# Side-chain swaps in a nanobody against a bacterial transcriptional regulator

The target is a bacterial transcriptional regulator: MERLYLVLQSQITELFEAGKVKEVTIERVSLKKWYPVFQIDDEQLGQIACSIRVNKEHELRTWADLRLLAEFLKDKCGVEECRLNLQSTEDSE

The starting nanobody, numbered sequentially along its chain: QLQLVESGGGLVQAGGSMRLSCAASRNIADDIMGWHRQAPGKQRELVAKIWMDLKKYADSVKGRFTISRDNTKNTVYLQMNSLKVEDTAVYYCAAGEFFREPSYWGQGTQVTVSS

Modelled complex:
Amino acid sequence: MERLYLVLQSQITELFEAGKVKEVTIERVSLKKWYPVFQIDDEQLGQIACSIRVNKEHELRTWADLRLLAEFLKDKCGVEECRLNLQSTEDSE
Amino acid sequence: QLQLVESGGGLVQAGGSMRLSCAASRNIADDIMGWHRQAPGKQRELVAKIWMDLKKYADSVKGRFTISRDNTKNTVYLQMNSLKVEDTAVYYCAAGEFFREPSYWGQGTQVTVSS
Repeated sequence: MERLYLVLQSQITELFEAGKVKEVTIERVSLKKWYPVFQIDDEQLGQIACSIRVNKEHELRTWADLRLLAEFLKDKCGVEECRLNLQSTEDSE
Repeated sequence: QLQLVESGGGLVQAGGSMRLSCAASRNIADDIMGWHRQAPGKQRELVAKIWMDLKKYADSVKGRFTISRDNTKNTVYLQMNSLKVEDTAVYYCAAGEFFREPSYWGQGTQVTVSS
């Protein structure tokens, strides 16, 4: 559950429409650097964690503004609630 | 906008091995790729699918077949070992979405396993 799969936003939308997203958490890398983690539970894909990539080079997309991230999660991904983790991931072991 | 071309099929004796290839007309690193097969008079069935490094197999082929991909060549492979007569079918390469019918299909390649 250490593996984070970086996917297209459209793939996250499809997973939500199929009812496969179990939990959403907003993680903090550092000041003004946030990203969402989507916990997926599906019989074909298994239990995996996903986030959104910036481009085809598989780079993690991050947001500086939590308000914009929240609107994105609501409007583009269909998220109705999520957990916010304020501890920086750069400091995690 | 995606073309898929299968190759590698043919006639093989039971117990033998064969590798199928599927060449894609564009980069497929982000796509869900799969192999399906259809025997005469039967419905087409999923054989294997791959997304990123996740792989899933039909129970009937698990342990005998291996799906893989080479993203630098835009190619997906199906390694078929310990072939059985019931594996005789037309094998199709497919690409598509997680939970919908694949959007793109190749023309198929015949695999015939003789006893």

Every structure and every shift in binding described here is a computed prediction, unchecked by experiment.

## The CDR2 and CDR3 loops

Trial 1. What does F to Y at position 98 do in the binder's CDR3? The starting design, our first reference, cannot be placed reliably on the target, so the contacts of F98 are unknown.

Result: The variant is predicted to bind more weakly. Its placement is also uncertain, leaving no contacts to explain the cost of the added hydroxyl.

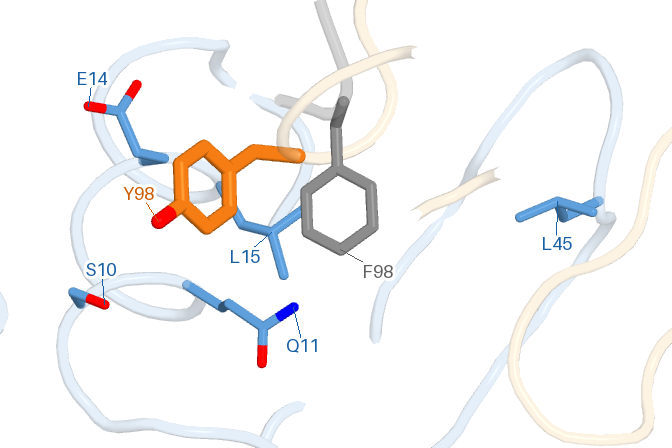
F to Y at position 98, with the old side chain in gray, the new one in orange and target residues, including Q11 and L45, in blue. Dashes in these pictures mark polar contacts in a single prediction; some don't hold up in repeat predictions, and the text doesn't count them.

Trial 2. What about D to L at position 53, in CDR2? This trades a negative charge, with no known partner in the reference, for a hydrophobic side chain.

Result: Predicted binding is weaker, and again no dependable complex emerges to show why.

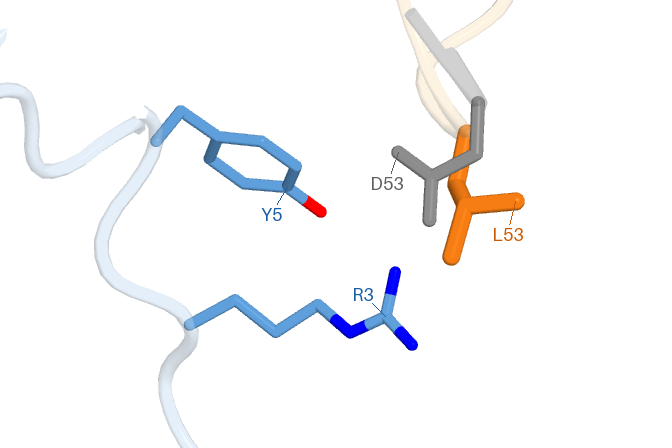
D to L at position 53, with target R3 and Y5.

Trial 3. What if that charge is reversed, with D to K at position 53?

Result: This variant too is predicted to bind more weakly, without a reliable placement. Both replacements trail aspartate, which hints that its charge or small size is useful.

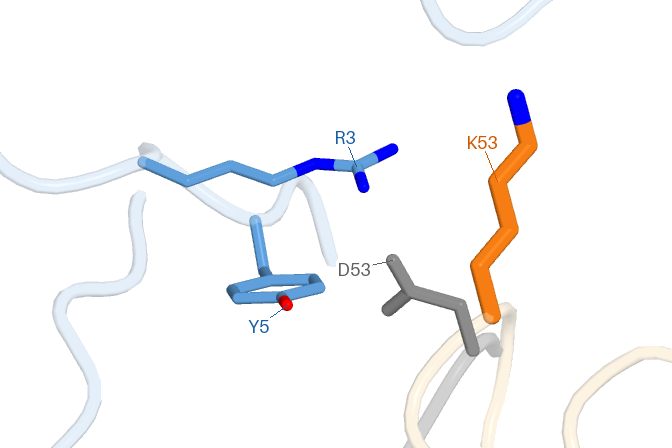
D to K at position 53, with target R3 and Y5.

Trial 4. How does F to P at position 98 fare? An aromatic residue whose contacts are unknown gives way to a small ring that restricts the backbone.

Result: The design is predicted to bind more tightly and becomes the reference. It now has a credible placement, in which P98 only grazes target Q11 and L45. With so little contact, proline probably helps by shaping CDR3.

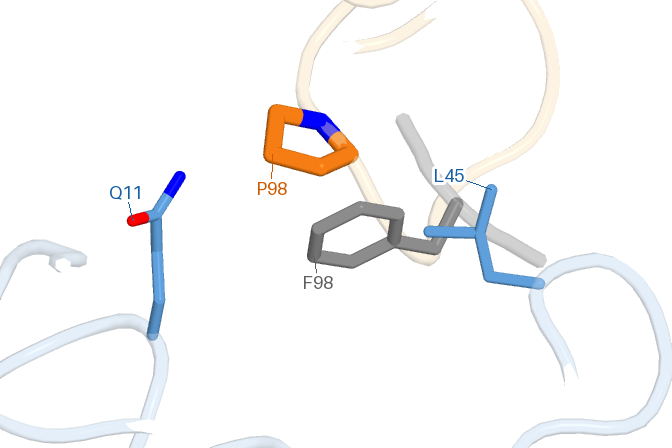
F to P at position 98 near target Q11 and L45, with the old binder overlaid on the new pose.

## Around the target's Y5, Q44 and L45

Trial 5. What follows from L to S at position 54? In the reference, this CDR2 leucine rests against Y5 on a target strand.

Result: The variant is predicted to bind much more weakly and can no longer be placed with confidence. Small, polar serine probably cannot replace leucine's hydrophobic packing.

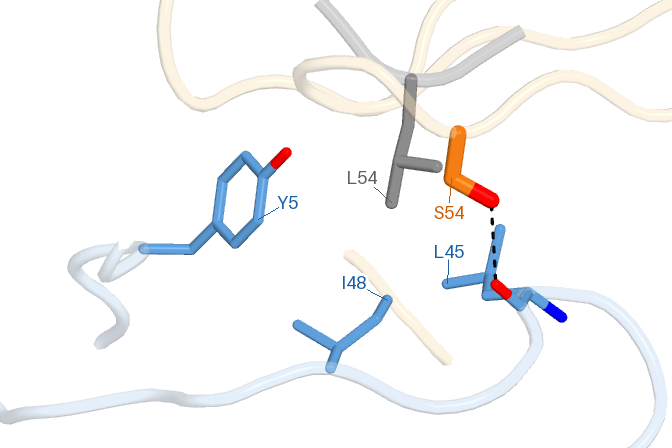
L to S at position 54, with target Y5, L45 and I48.

Trial 6. What happens when I to L at position 32 comes with M to Q at position 52? The binder's I32, in CDR1, lies against target L45, while its M52, in CDR2, touches target Y5 and H58.

Result: The pair is predicted to bind more tightly, and both swaps enter the reference. L32 just brushes target Q44 and L45. Q52 keeps the contact with target Y5 and hydrogen-bonds to target R3. Elsewhere, binder K49 gains a hydrogen bond to the backbone of target Q44, and binder D53 loses its packing against Y5. Glutamine's amide may suit the nearby arginine better than methionine does, but neither swap can be credited alone.

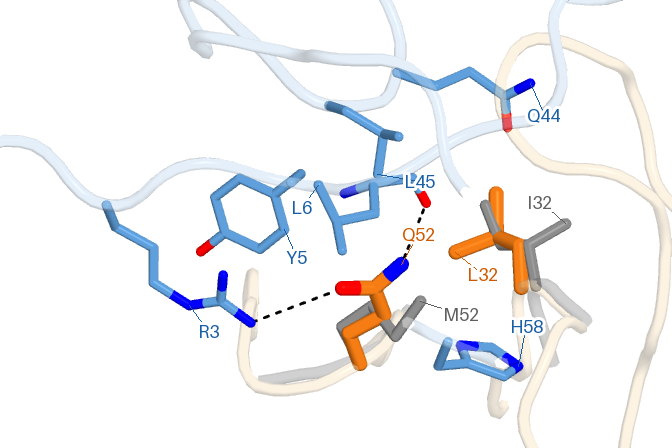
I to L at position 32 and M to Q at position 52, with target R3, Y5, Q44, L45 and H58.

Trial 7. How does the design respond to K to Y at position 56? This CDR2 lysine sits against L45 in a target loop.

Result: Tighter binding is predicted, making this the new reference. Y56 lies against target Q44, and binder K49 and L54 gain contact with target L45 and I48, respectively. The salt bridge to target R53 passes from binder D30 to binder E97. Meanwhile, K49 loses its bond to the Q44 backbone, and binder W51 leaves L45. The flat ring may offer Q44 a good surface, though the wider rearrangement could matter as much.

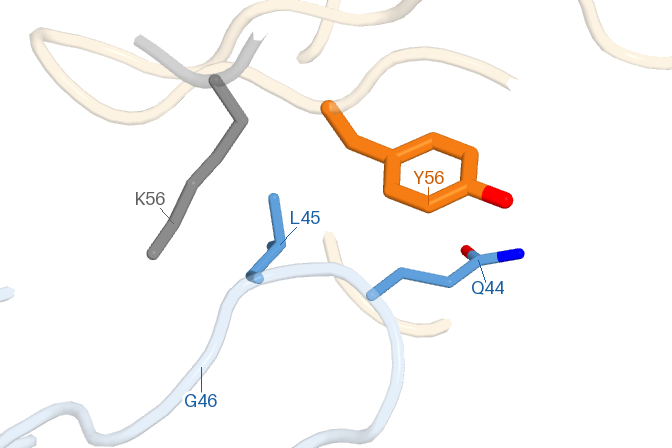
K to Y at position 56, with target Q44, L45 and G46.

Trial 8. What comes of K to T at position 49 together with L to S at position 54? Binder K49, in CDR2, hydrogen-bonds to target Q44 and lies against Q44 and L45. L54 touches target Y5 and I48.

Result: The variant is predicted to bind more weakly, so the reference stands. T49 hydrogen-bonds to the Q44 backbone and the S54 backbone to Y5, but the I48 contact disappears. Binder E97 loses its salt bridge, and P98 its backbone hydrogen bond to target Q11. Neighboring binder residues add packing around Q44 and L45, apparently too little to offset the shorter side chains.

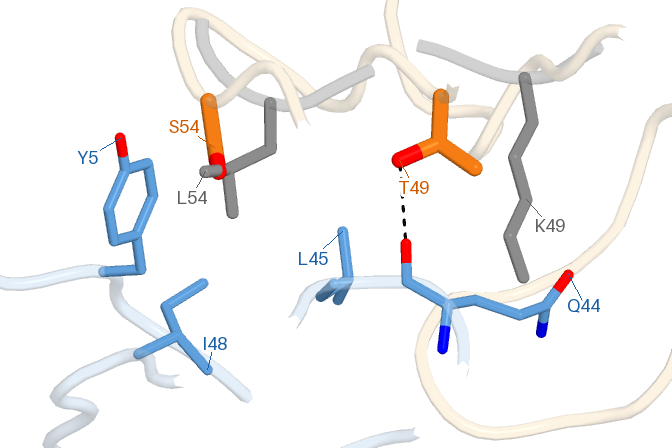
K to T at position 49 and L to S at position 54, with target Y5, Q44, L45 and I48.

Trial 9. What does a larger residue do against target Y5 and I48, with L to W at position 54?

Result: Predicted binding is far weaker. W54 touches target Y5, Q44 and L45 and hydrogen-bonds to the L45 backbone, but misses I48. Binder K49 loses its packing against L45, as does Y56 against Q44, suggesting that the bulky ring displaces useful neighbors.

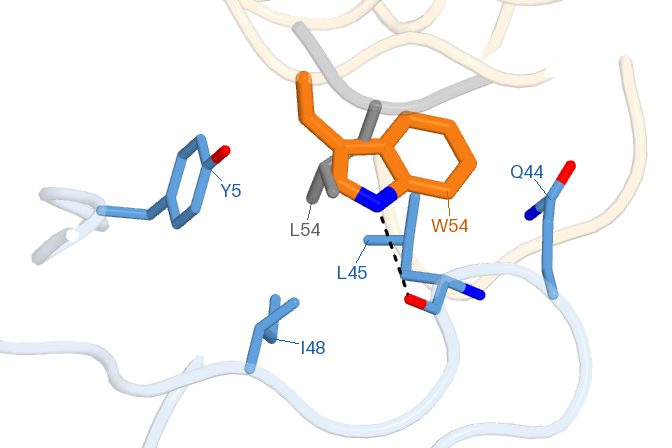
L to W at position 54, with target Y5, Q44, L45 and I48.

Trial 10. How about D to G at position 53 plus L to Y at position 54? In the current reference, binder D53 forms a salt bridge with target R3 and both touches and hydrogen-bonds to target Y5. L54 contacts target Y5 and I48.

Result: This design is predicted to bind much more weakly and has no trustworthy placement. Lost charge, a looser backbone and added bulk could each contribute.

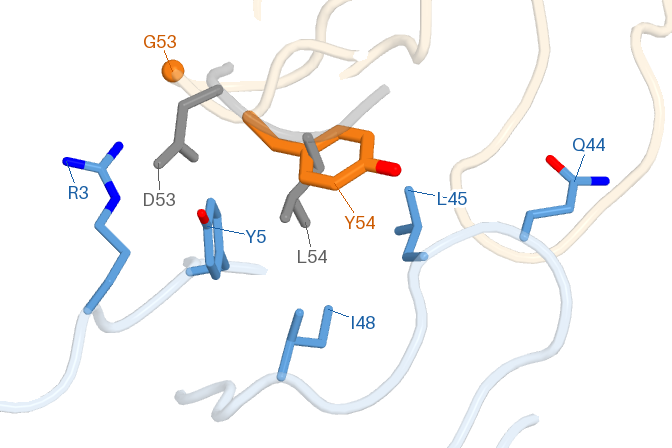
D to G at position 53 and L to Y at position 54, with target R3, Y5 and I48.

## The target's helix and the nearby loop

Trial 11. What is the effect of F to I at position 99? This CDR3 phenylalanine nestles among the target's helix residue L15, loop residues D42 and L45, and strand residue I48.

Result: The swap is predicted to weaken binding sharply. I99 retains L15 and D42 but loses L45 and I48, probably because it is too short to span the patch. The binder's Q52 and E97 also lose their links to target R3 and R53.

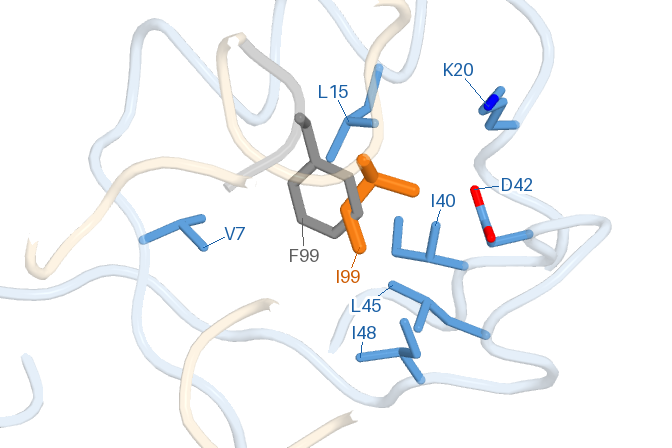
F to I at position 99, with target L15, D42, L45 and I48.

Trial 12. What if D to L at position 53 accompanies R to I at position 100? Binder D53 engages target R3 and Y5. R100, in CDR3, lies along the target helix, hydrogen-bonding to S10, touching Q11 and forming a salt bridge with E14.

Result: The variant is predicted to bind far more weakly. L53 scarcely reaches R3 and Y5, while I100 rests against target E14, L15 and A18. Removing charged partners for R3 and E14 is a plausible cause, despite new salt bridges elsewhere.

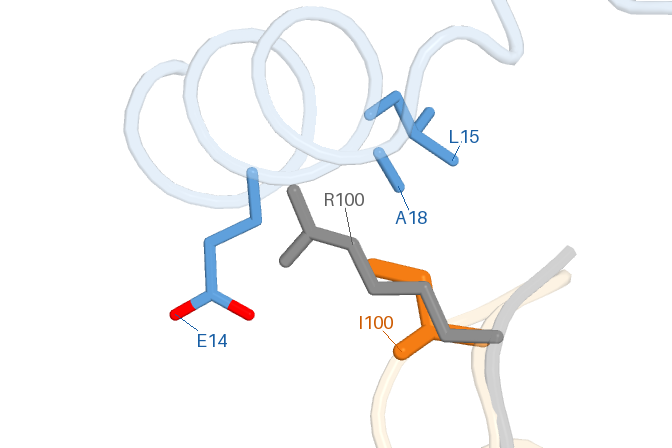
R to I at position 100 near target E14, L15 and A18, with the old binder overlaid on the new pose.

Trial 13. Where does Y to R at position 56 lead? The binder's tyrosine lies against target Q44.

Result: Much weaker binding is predicted. R56 makes only glancing contact with target L45, and the salt bridge to target R53 reverts from binder E97 to D30. Lysine and arginine both trail tyrosine, so this position seems to prefer a ring to a flexible, positive chain.

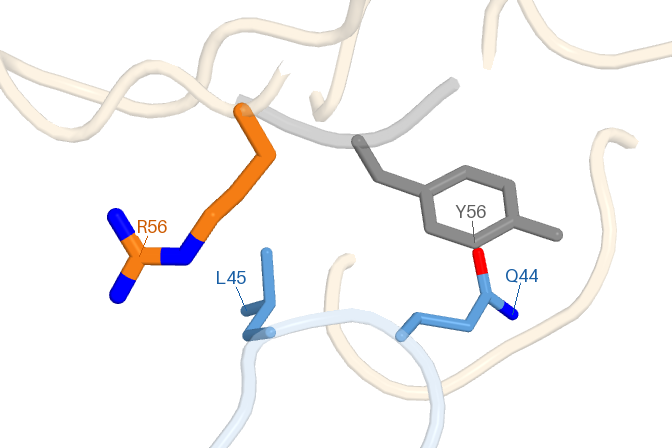
Y to R at position 56, with target Q44 and L45.

Trial 14. What happens with F to V at position 99 and R to W at position 100? Binder F99 contacts target L15, D42, L45 and I48, and R100 contacts target S10, Q11 and E14.

Result: The pair is predicted to bind much more weakly. The binder shifts, putting V99 against target E14 and A18, and W100 against target L15, I40, D42 and I48. Tryptophan appears to take over part of phenylalanine's site, leaving arginine's polar bonds to the helix unreplaced.

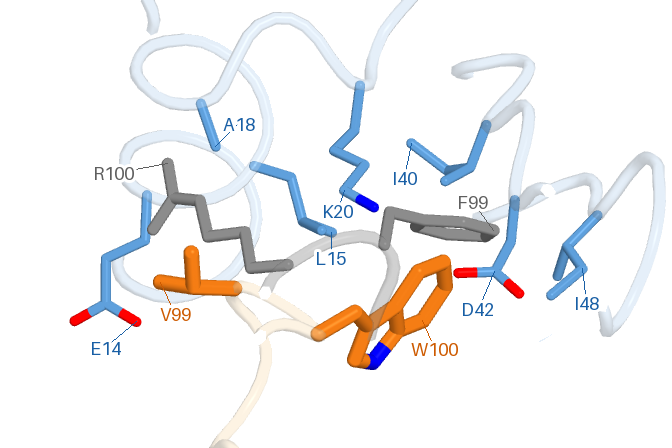
F to V at position 99 and R to W at position 100 near target E14, L15, D42 and I48, with the old binder overlaid on the new pose.

## The hydrophobic surface from Y5 to L15

Trial 15. How does W to Y at position 51 play out? This CDR2 tryptophan covers target Y5 and V7.

Result: The design is predicted to bind more weakly. Y51 keeps Y5 but loses V7, although binder F99 gains contact with target C50. The smaller ring probably covers too little of the strand.

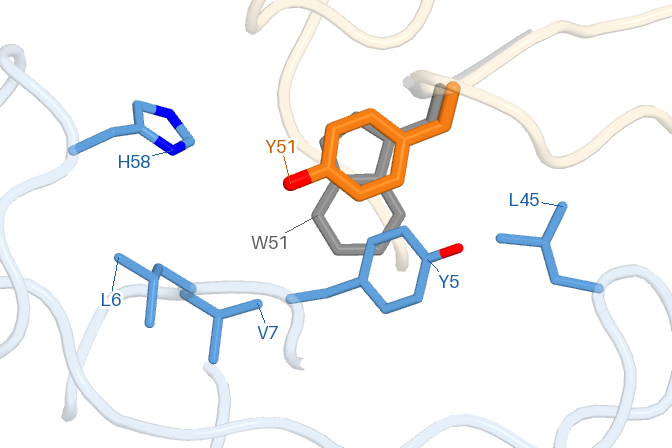
W to Y at position 51, with target Y5, L6 and V7.

Trial 16. What does F to R at position 99 do where the ring meets target L15, D42, L45 and I48?

Result: Predicted binding is far weaker, and the placement becomes uncertain. Arginine could in principle pair with D42, but burying a charge among the hydrophobic residues likely costs more.

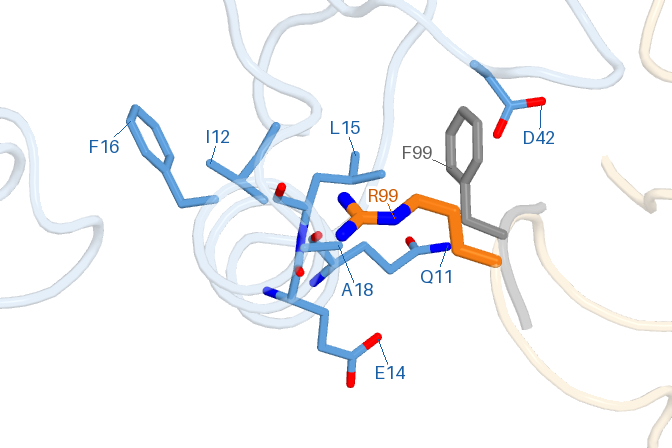
F to R at position 99 near target E14, L15 and D42, with the variant overlaid on the earlier design's pose.

Trial 17. And F to Y at position 99, which adds only a hydroxyl to that same ring?

Result: Even this variant is predicted to bind much more weakly. Y99 touches target L15, K20, I40, D42 and L45 but not I48. Binder W51 loses target Y5, and Q52 its hydrogen bond to target R3. Accommodating the hydroxyl may move the ring and disturb CDR2.

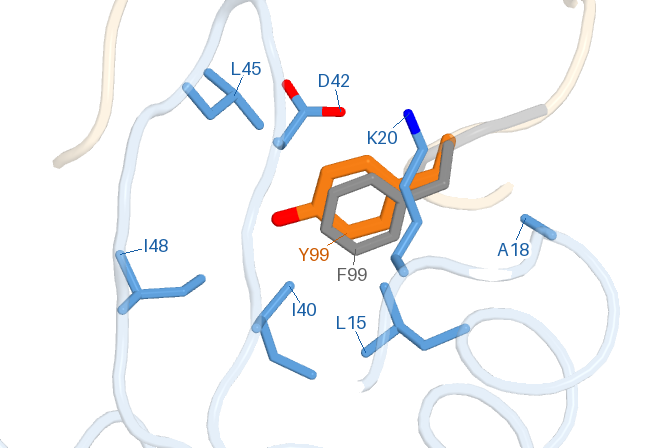
F to Y at position 99 near target L15, K20, I40, D42 and L45, with the old binder overlaid on the new pose.

Trial 18. What about L to F at position 54, a hydrophobic ring in place of the leucine touching target Y5 and I48?

Result: It is predicted to bind far more weakly. F54 keeps both partners and adds target L45, so the contacts do not explain the drop.

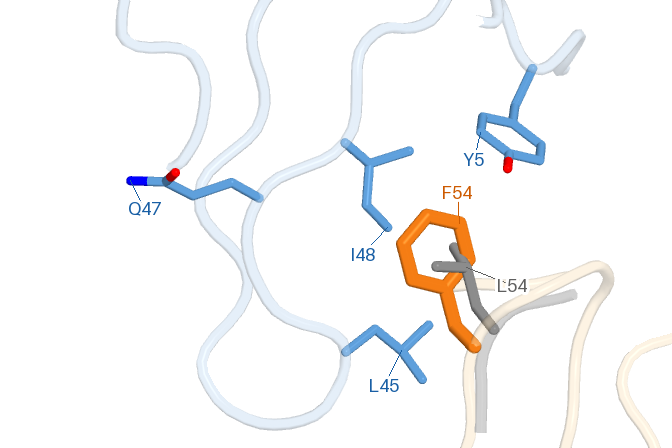
L to F at position 54, with target Y5, L45 and I48.

## The whole interface

The best design is the reference from trial 7, which is predicted to bind much more tightly than the start and has a confidently modelled interface. It carries I to L at position 32, M to Q at position 52, K to Y at position 56 and F to P at position 98.

Its sequence: QLQLVESGGGLVQAGGSMRLSCAASRNIADDLMGWHRQAPGKQRELVAKIWQDLKYYADSVKGRFTISRDNTKNTVYLQMNSLKVEDTAVYYCAAGEPFREPSYWGQGTQVTVSS

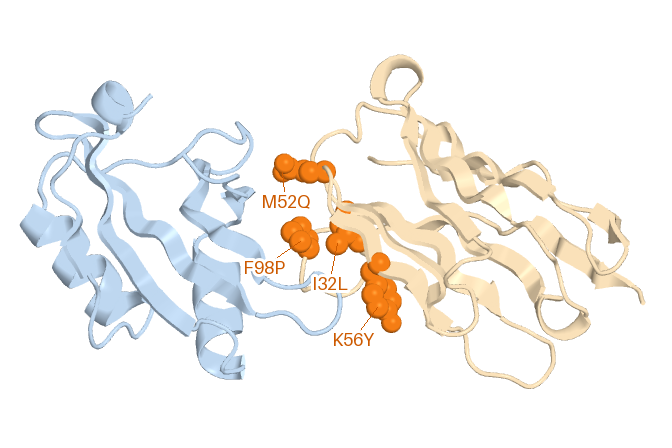
The final complex, with the target in pale blue, the binder in pale orange and side chains that differ from the start as orange spheres.

The predictions favor a closely fitted hydrophobic center. That means phenylalanine at binder position 99 against target L15, L45 and I48, leucine at 54 against target Y5 and I48, and tryptophan at 51 across target Y5 and V7. They also favor tyrosine at 56 beside target Q44, and proline at 98, probably for loop shape.

Around that center, the preferred design matches polar partners: binder Q52 and D53 with target R3, binder K49 with target Q44, binder E97 with target R53, and binder R100 with target S10 and E14. The evidence here is less direct, since of these positions only 53 is ever swapped alone.

The predictions argue against shrinking or enlarging the leucine at 54, a smaller or more polar residue at 99, a positive charge at 56, and trading the charged residues at 53 and 100 for hydrophobic ones. On this target, the modelled fit of a side chain appears to matter more than how much it touches.